Editing an antibody Fv against UPF0122 protein BM613_09180

Our target was UPF0122 protein BM613_09180, from Sulfoacidibacillus: MNAPWNTLETHLLFDYYGALLTERQQKVLAMRLFDDLSLTEVAQELEITRQAVHDLFHRTVEQLKDYEQKLGLIAADRRRKKILDELIERLRKEFSVTEEILEALRDVMQG

The starting antibody Fv, numbered sequentially along each chain, was: VH: QVQLQQSGPGLVKPSQTLSLTCTVAGGSVSSNNYEWSWIRQPAGKGLEWIGRIFNLRSTYYNPSLKSRVTISVDTSKNQFSLRLSSVTAEDTAVYYCARVDYDDDVGSYRMVVWGKGTTVTVSS VL: AIRMTQSPSSLSASVGDRVTITCQASQDDDILVNWYQQKPGKAPKLLIYVASKLETGVPSRFSGSGFGTDFTFTISSLQPEDIATYYCQQANFYSWTFGQGTKLEIK

Predicted structure:
């Protein structure tokens, strides 16, 4: 059961943009998102206050949202995946296309 | 040292939008280490926090004013601004801008640098 | 939002007196309290932050203490230049709240 701070949206933002964050920001997000540590547990590990952990986490999420607003990588991948899925469906319906070719097409979307 | 220079009209008519600007001198409005805040004070009354902005676009507002308030940053002019819509006589006050020093080890917010204040009267 | 209730609303004291102002938060939510001094016609000036730390350049006669919901601001020996209104303030990530202020006068 995911806690309120541990959402799919936050995981996606961290996956796409986490490398742009400082090491400290990455640590806090990873502990909260992947290890599901409480504010108190993270505060003890980093030797800062509980309020500082809370603020750092939420300030960092705001920063990640700003990156998506400016760069749009998540939105772009969603659009490409939708188009690709529609194209693959049409290729299967209307042409005799091998699974090897369809898999190559999927690899382009991920690359 | 950093100074905050306030500008904007001192008289605004009811139902109009109040627009104030604070220019950062001796520093950068784009600095990641600071936030920018607006505070107001009606004559003879206490201080009321209006809102803050950080990371250029992240805003948090006093819930009592949230529906009417916009705080924004203009990096080309090194300024941050307050807009308060649909003003009434109750919005007559001295308006202050302030720089917020944030301590990320403690989670504290300190308003150390303040503008001198702008007296705004809302009157027909 | 967290309400901050200051006491007293006003107070008169003599030069040299020990002055104490209190501030109570409506919720115990890891409150970090600041204290500001405001002289007539001037912007507020930060004196104390994180309940007890003195801001740079603030005289040592000013001090603060407290935790939880109860906070105290003290002037150990009142000086004539301390005539002002004093405000407590909490600040968290979401919203900030000032107390209503305490007007300090010299007898």
């Amino acid at each position: 059961m995911n806690a309120p701070w541990n959402t799919l949206e936050t995981h996606l933002l961290f996956d796409y943009y986490g490398a742009l964050l400082t090491e400290r920001q990455q640590k806090v997000l990873a502990m909260r998102l992947f290890d599901d540590l409480s504010l108190t547990e993270v505060a003890q590990e980093l030797e800062i206050t509980r309020q500082a952990v809370h603020d750092l986490f939420h300030r960092t999420v705001e920063q990640l949202k700003d990156y998506e607003q400016k760069l749009g990588l998540i939105a772009a991948d969603r659009r490409r995946k939708k188009i690709l899925d529609e194209l693959i469906e049409r290729l299967r319906k209307e042409f005799s296309v091998t699974e090897e070719i369809l898999e190559a097409l999927r690899d382009v979307m991920q690359g | 040292q950093v100074q905050l220079q306030q500008s904007g009209p001192g008289l605004v008519k009811p139902s109009q939008t109040l627009s104030l600007t604070c220019t950062v001198a001796g520093g950068s409005v784009s600095s990641n280490n600071y936030e920018w805040s607006w505070i107001r004070q009606p004559a003879g009354k206490g201080l009321e926090w209006i809102g803050r902005i950080f990371n250029l676009r992240s805003t948090y507002y006093n819930p009592s004013l949230k529906s009417r308030v916009t705080i924004s940053v203009d990096t080309s002019k090194n300024q941050f601004s307050l807009r308060l819509s649909s003003v009434t006589a109750e919005d007559t006050a001295v308006y202050y801008c302030a720089r917020v020093d944030y301590d990320d080890d403690v989670g504290s917010y300190r308003m150390v640098v303040w503008g001198k204040g702008t007296t705004v009267t809302v009157s027909s | 939002a967290i309400r901050m209730t200051q006491s007293p609303s006003s107070l008169s004291a003599s030069v040299g007196d020990r002055v104490t102002i209190t501030c109570q938060a409506s919720q115990d939510d890891d409150i970090l309290v600041n204290w500001y001094q405001q002289k007539p016609g001037k912007a507020p000036k930060l004196l104390i932050y994180v309940a007890s730390k003195l801001e740079t350049g603030v005289p040592s006669r000013f001090s603060g203490s407290g935790f939880g919901t109860d906070f105290t601001f003290t002037i150990s020996s009142l000086q004539p230049e301390d005539i002002a209104t004093y405000y407590c303030q909490q600040a968290n990530f979401y919203s900030w709240t000032f107390g209503q202020g305490t007007k300090l006068e010299i007898k």

Every structure here was predicted, and every effect on binding was judged from computed interface scores rather than measured.

Let's begin with H:R57->V, where H: marks the binder's heavy chain, L: its light chain, and no prefix the target. This CDR-H2 arginine only grazed D66 and Q69. The edit was predicted to be harmless, with no gain, so the starting design remained our running best, the reference. Valine grazed the same residues, suggesting that the charge had contributed little in this pose.

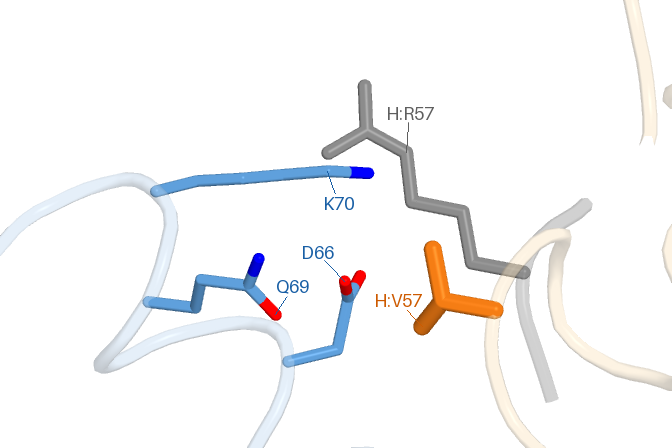
H:R57->V near D66, Q69 and K70, with the old side chain in gray, the new in orange and target residues in blue. Dashes in these pictures mark polar contacts in a single prediction; the text follows the consensus of the predictions, so the two can differ.

In the same loop, H:F54->Y added a hydroxyl to a ring that rested against R59 and E62. This variant was predicted to bind worse and was dropped. It could not be placed reliably on the target, so contacts offered no explanation.

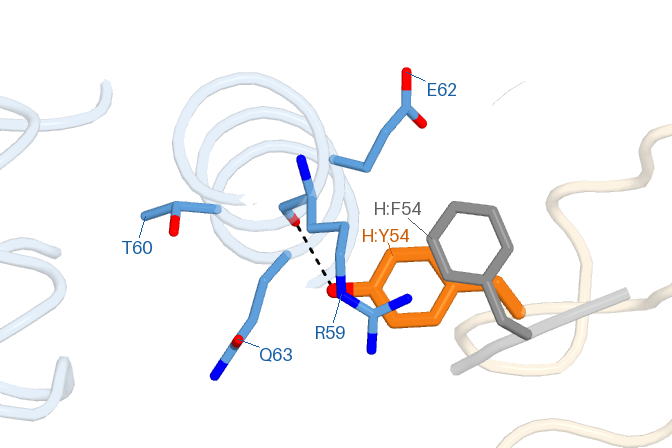
H:F54->Y beside target residues R59, T60, E62 and Q63.

Next, H:F54->I/H:Y102->N replaced that ring along with a CDR-H3 tyrosine lying against D55 and R59. The pair was inferior by the score, and the reference stood. The pose was uncertain, but losing aromatic surface around R59 was a plausible cause, since rings make good partners for arginine's flat, charged end.

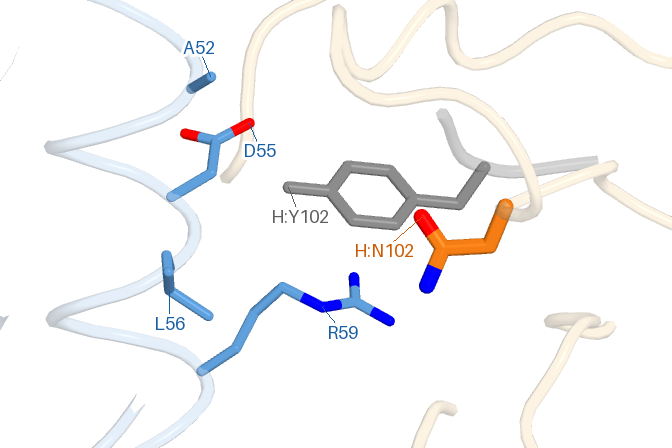
H:Y102->N near target residues A52, D55, L56 and R59, with the variant laid onto the reference pose.

What about H:F54->Y/H:R57->V, changing both the ring beside R59 and E62 and the arginine near D66 and Q69? The combination was predicted to weaken binding and was set aside. No dependable pose emerged, and valine evidently did not compensate for the tyrosine.

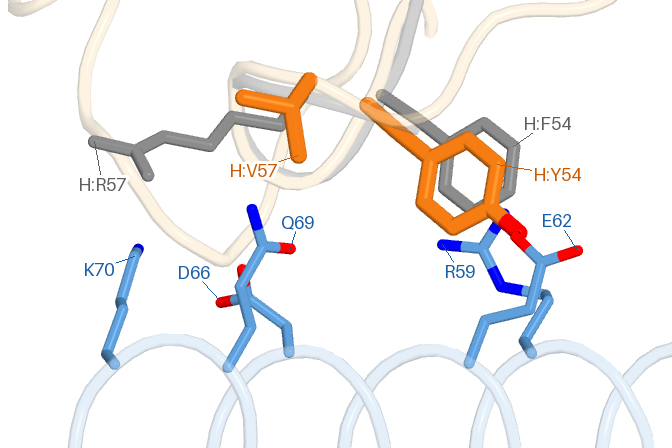
H:F54->Y/H:R57->V with target residues R59, E62, D66, Q69 and K70.

Over in CDR-H3, H:D104->W replaced an aspartate that made a backbone hydrogen bond to R24. Predicted binding was about the same, and the reference stayed. Tryptophan kept that bond and leaned on Q25, L56 and R59, while H:Y102 gained a hydrogen bond to the L56 backbone. However, hydrogen bonds from H:Y109 to D55 and from L:Y94 to H54 disappeared, so gains and losses may have cancelled.

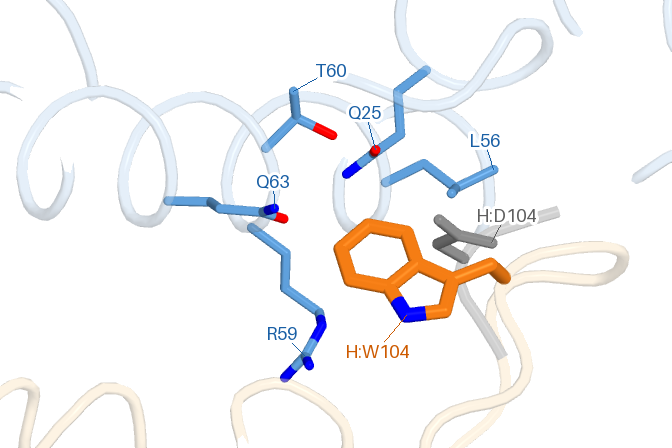
H:D104->W among target residues Q25, L56, R59, T60 and Q63, with the old binder laid onto the new pose.

Then came H:F54->Y/H:N55->L. The phenylalanine lay against R59 and E62, while the asparagine only brushed R59 and Q63. Together, these edits were predicted to strengthen binding, and the variant became the reference. Tyrosine kept the ring's contacts and leucine settled against E62, Q63 and D66, although H:Y109 and L:Y94 again lost their hydrogen bonds. Since tyrosine alone had been inferior, leucine made the difference in that background, perhaps by covering the carbon portions of those helical side chains. It was never tried without the tyrosine.

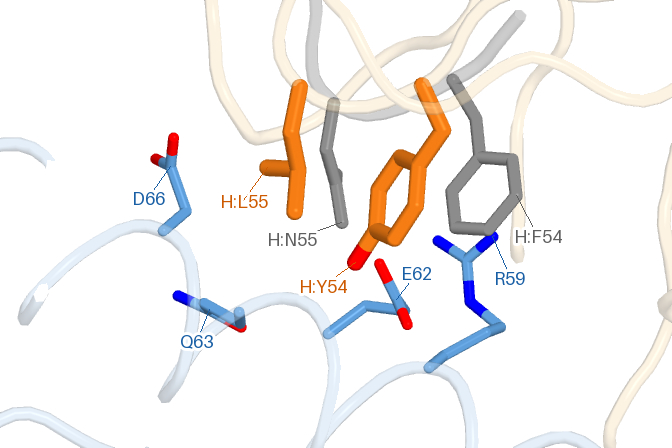
H:F54->Y/H:N55->L beside target residues R59, E62, Q63 and D66.

Now to the light chain, with L:I31->K/L:Y94->K. The CDR-L1 isoleucine touched Q51, and the CDR-L3 tyrosine sat against H54. This pair was predicted to be very harmful and was discarded. There was no trustworthy pose to inspect. The lysines may have sacrificed packing or brought unwelcome positive charge toward the R50 region, but neither could be singled out.

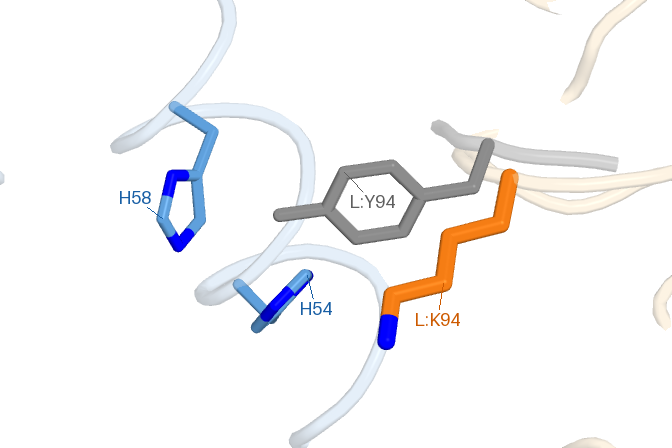
L:Y94->K with target residues H54 and H58.

Back in CDR-H2, we had H:R57->S/H:Y60->R. In the current reference, H:R57 formed a salt bridge with D66 and both hydrogen-bonded to and lay against Q69, while H:Y60 skimmed E62. The edits were predicted to destabilize the complex and were not kept. With the pose unresolved, we could only infer that serine was too short to replace those contacts, or that arginine was a poor fit at H:60.

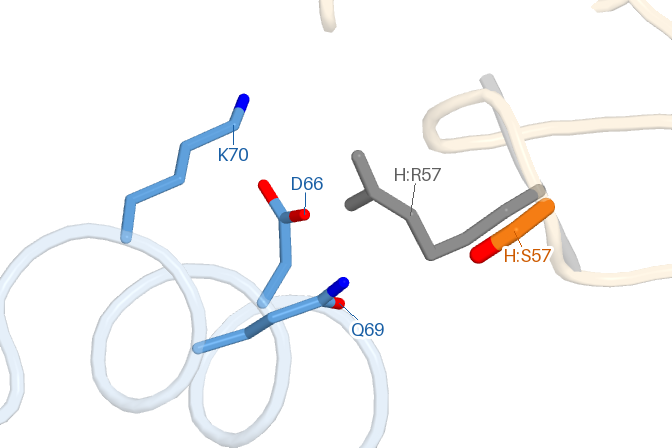
H:R57->S near target residues D66, Q69 and K70.

H:Y102->F removed just the hydroxyl from a CDR-H3 ring that now rested on R59. Superior by the score, this variant became the reference. Phenylalanine fitted against D55 and L56 as well as R59, H:Y109 came to rest on D55, and H:R52 no longer sat near the like charge of R59. The site probably preferred a nonpolar ring, which would also fit the earlier result with asparagine, though that variant carried a second edit.

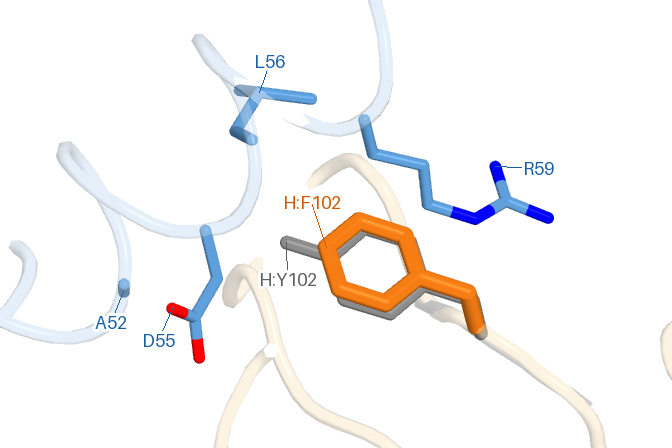
H:Y102->F among target residues A52, D55, L56 and R59.

Both chains changed in H:L56->R/L:N92->D. The CDR-H2 leucine had no consistent target partner, and the CDR-L3 asparagine touched Q51. By the score this was a draw, so the reference held. Aspartate still touched Q51, and arginine formed a salt bridge with D66. That gain may have been offset by the arginine's closeness to the positive K70 and the loss of the salt bridge between H:D105 and R24.

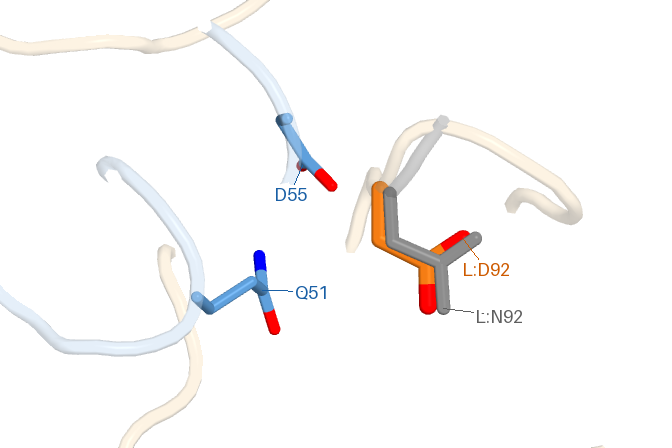
L:N92->D beside target residues Q51 and D55.

Consider next H:N32->S/H:D104->P. The CDR-H1 asparagine made glancing contact with R59 and K70, and the aspartate had its backbone hydrogen bond to R24. Binding was predicted to be worse, and both edits were dropped. Serine only brushed R59, proline only brushed R24 and L56, and L:D30 lost its packing against R50. Proline lacks an amide hydrogen and constrains the backbone, so the missing bond was a likely culprit, especially as the tolerated tryptophan had preserved it. Still, serine could have contributed.

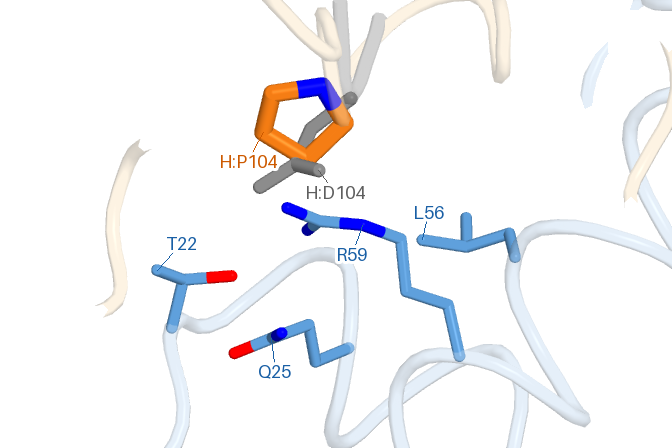
H:D104->P with target residues T22, Q25, L56 and R59.

H:Y109->Q exchanged another CDR-H3 ring, lying against D55 and R59, for a flexible amide. The edit was predicted to be harmful and was not retained. Glutamine hydrogen-bonded to both residues and still touched D55, and H:Y60 gained contact with H58. But H:F102 lost its packing against D55 and L56, and H:S58 its hydrogen bond to E62. The tyrosine may have supported an arrangement worth more than the new bonds.

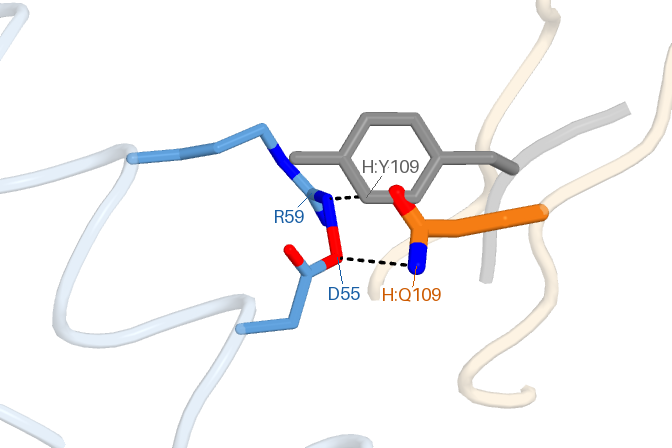
H:Y109->Q beside target residues D55 and R59.

H:L56->R/H:R57->V joined edits we have already met. In the reference, the leucine still lacked a steady partner, and the arginine lay against Q69. The pair was predicted to stabilize the complex and gave us a new reference. H:R56 made a backbone hydrogen bond to Q69, and H:V57 nestled against E62, K65 and D66. In CDR-H1, H:S30 and H:N32 gained backbone hydrogen bonds to K70 and R59, respectively. Meanwhile, H:L55 gave up E62 and Q63, and H:D105 its salt bridge with R24. Neither edit had yielded an improvement in earlier settings, so the benefit probably came from the loops reseating along the helix in this particular background.

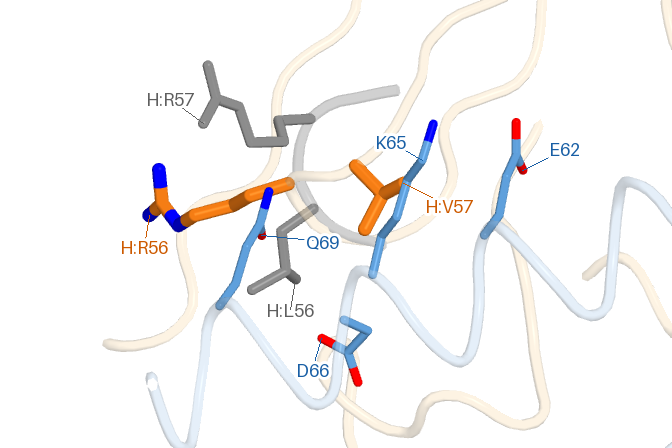
H:L56->R/H:R57->V near target residues E62, K65, D66 and Q69, with the old binder laid onto the new pose.

H:L55->M/H:G107->P changed the leucine resting on D66 and a CDR-H3 glycine that skimmed A52, D55 and L56. This variant was far inferior by the score and was rejected. It had no convincing pose. Proline may have distorted a turn that needed glycine, or methionine may have fitted less snugly, but the two effects could not be separated.

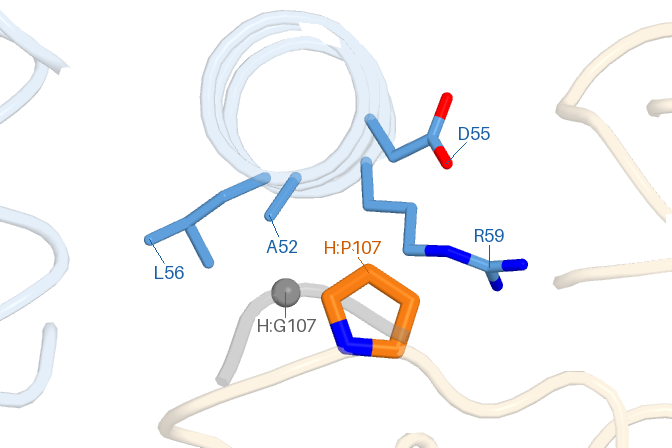
H:G107->P near target residues A52, D55, L56 and R59.

So the best design carried H:F54->Y/H:N55->L/H:L56->R/H:R57->V/H:Y102->F. It had a confidently modelled interface and was predicted to bind far better than the start. Its sequence was: VH: QVQLQQSGPGLVKPSQTLSLTCTVAGGSVSSNNYEWSWIRQPAGKGLEWIGRIYLRVSTYYNPSLKSRVTISVDTSKNQFSLRLSSVTAEDTAVYYCARVDFDDDVGSYRMVVWGKGTTVTVSS VL: AIRMTQSPSSLSASVGDRVTITCQASQDDDILVNWYQQKPGKAPKLLIYVASKLETGVPSRFSGSGFGTDFTFTISSLQPEDIATYYCQQANFYSWTFGQGTKLEIK

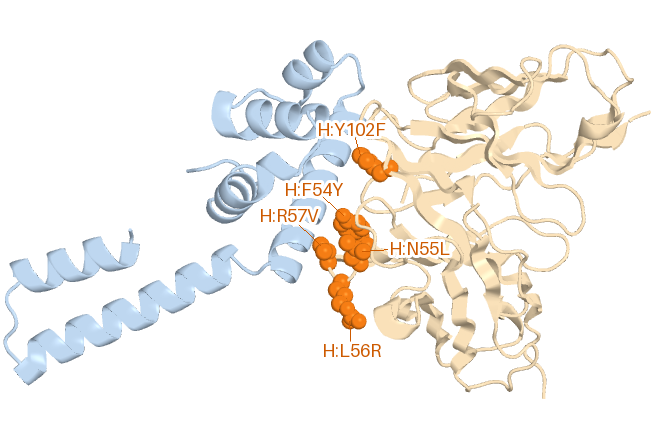
The final complex, with the target in pale blue, the binder in pale orange and side chains differing from the start as orange spheres.

What, then, did this target want? The predictions favored rings around R59, from H:Y54, H:F102 and L:F93, with H:E35 supplying a salt bridge. They preferred phenylalanine to tyrosine at H:102, and tyrosine to glutamine at H:109. Along the helix from E62 to Q69, they favored aliphatic side chains at H:55 and H:57, in company with H:Y54 and H:R56, while H:S58 and H:Y60 hydrogen-bonded to E62. The best design also retained the backbone bond from H:D104 to R24, an acid at L:30 facing R50, and a ring at L:94 against H54.

The predictions argued against stripping the rings around R59, placing lysines at both L:31 and L:94, pairing serine at H:57 with arginine at H:60, and introducing H:Y54 without H:L55. Proline at H:104 or H:107 also looked risky, although each came with another edit. Above all, they favored neighboring side chains that fitted the helix together, and an extra hydrogen bond or salt bridge was no guarantee of better predicted binding.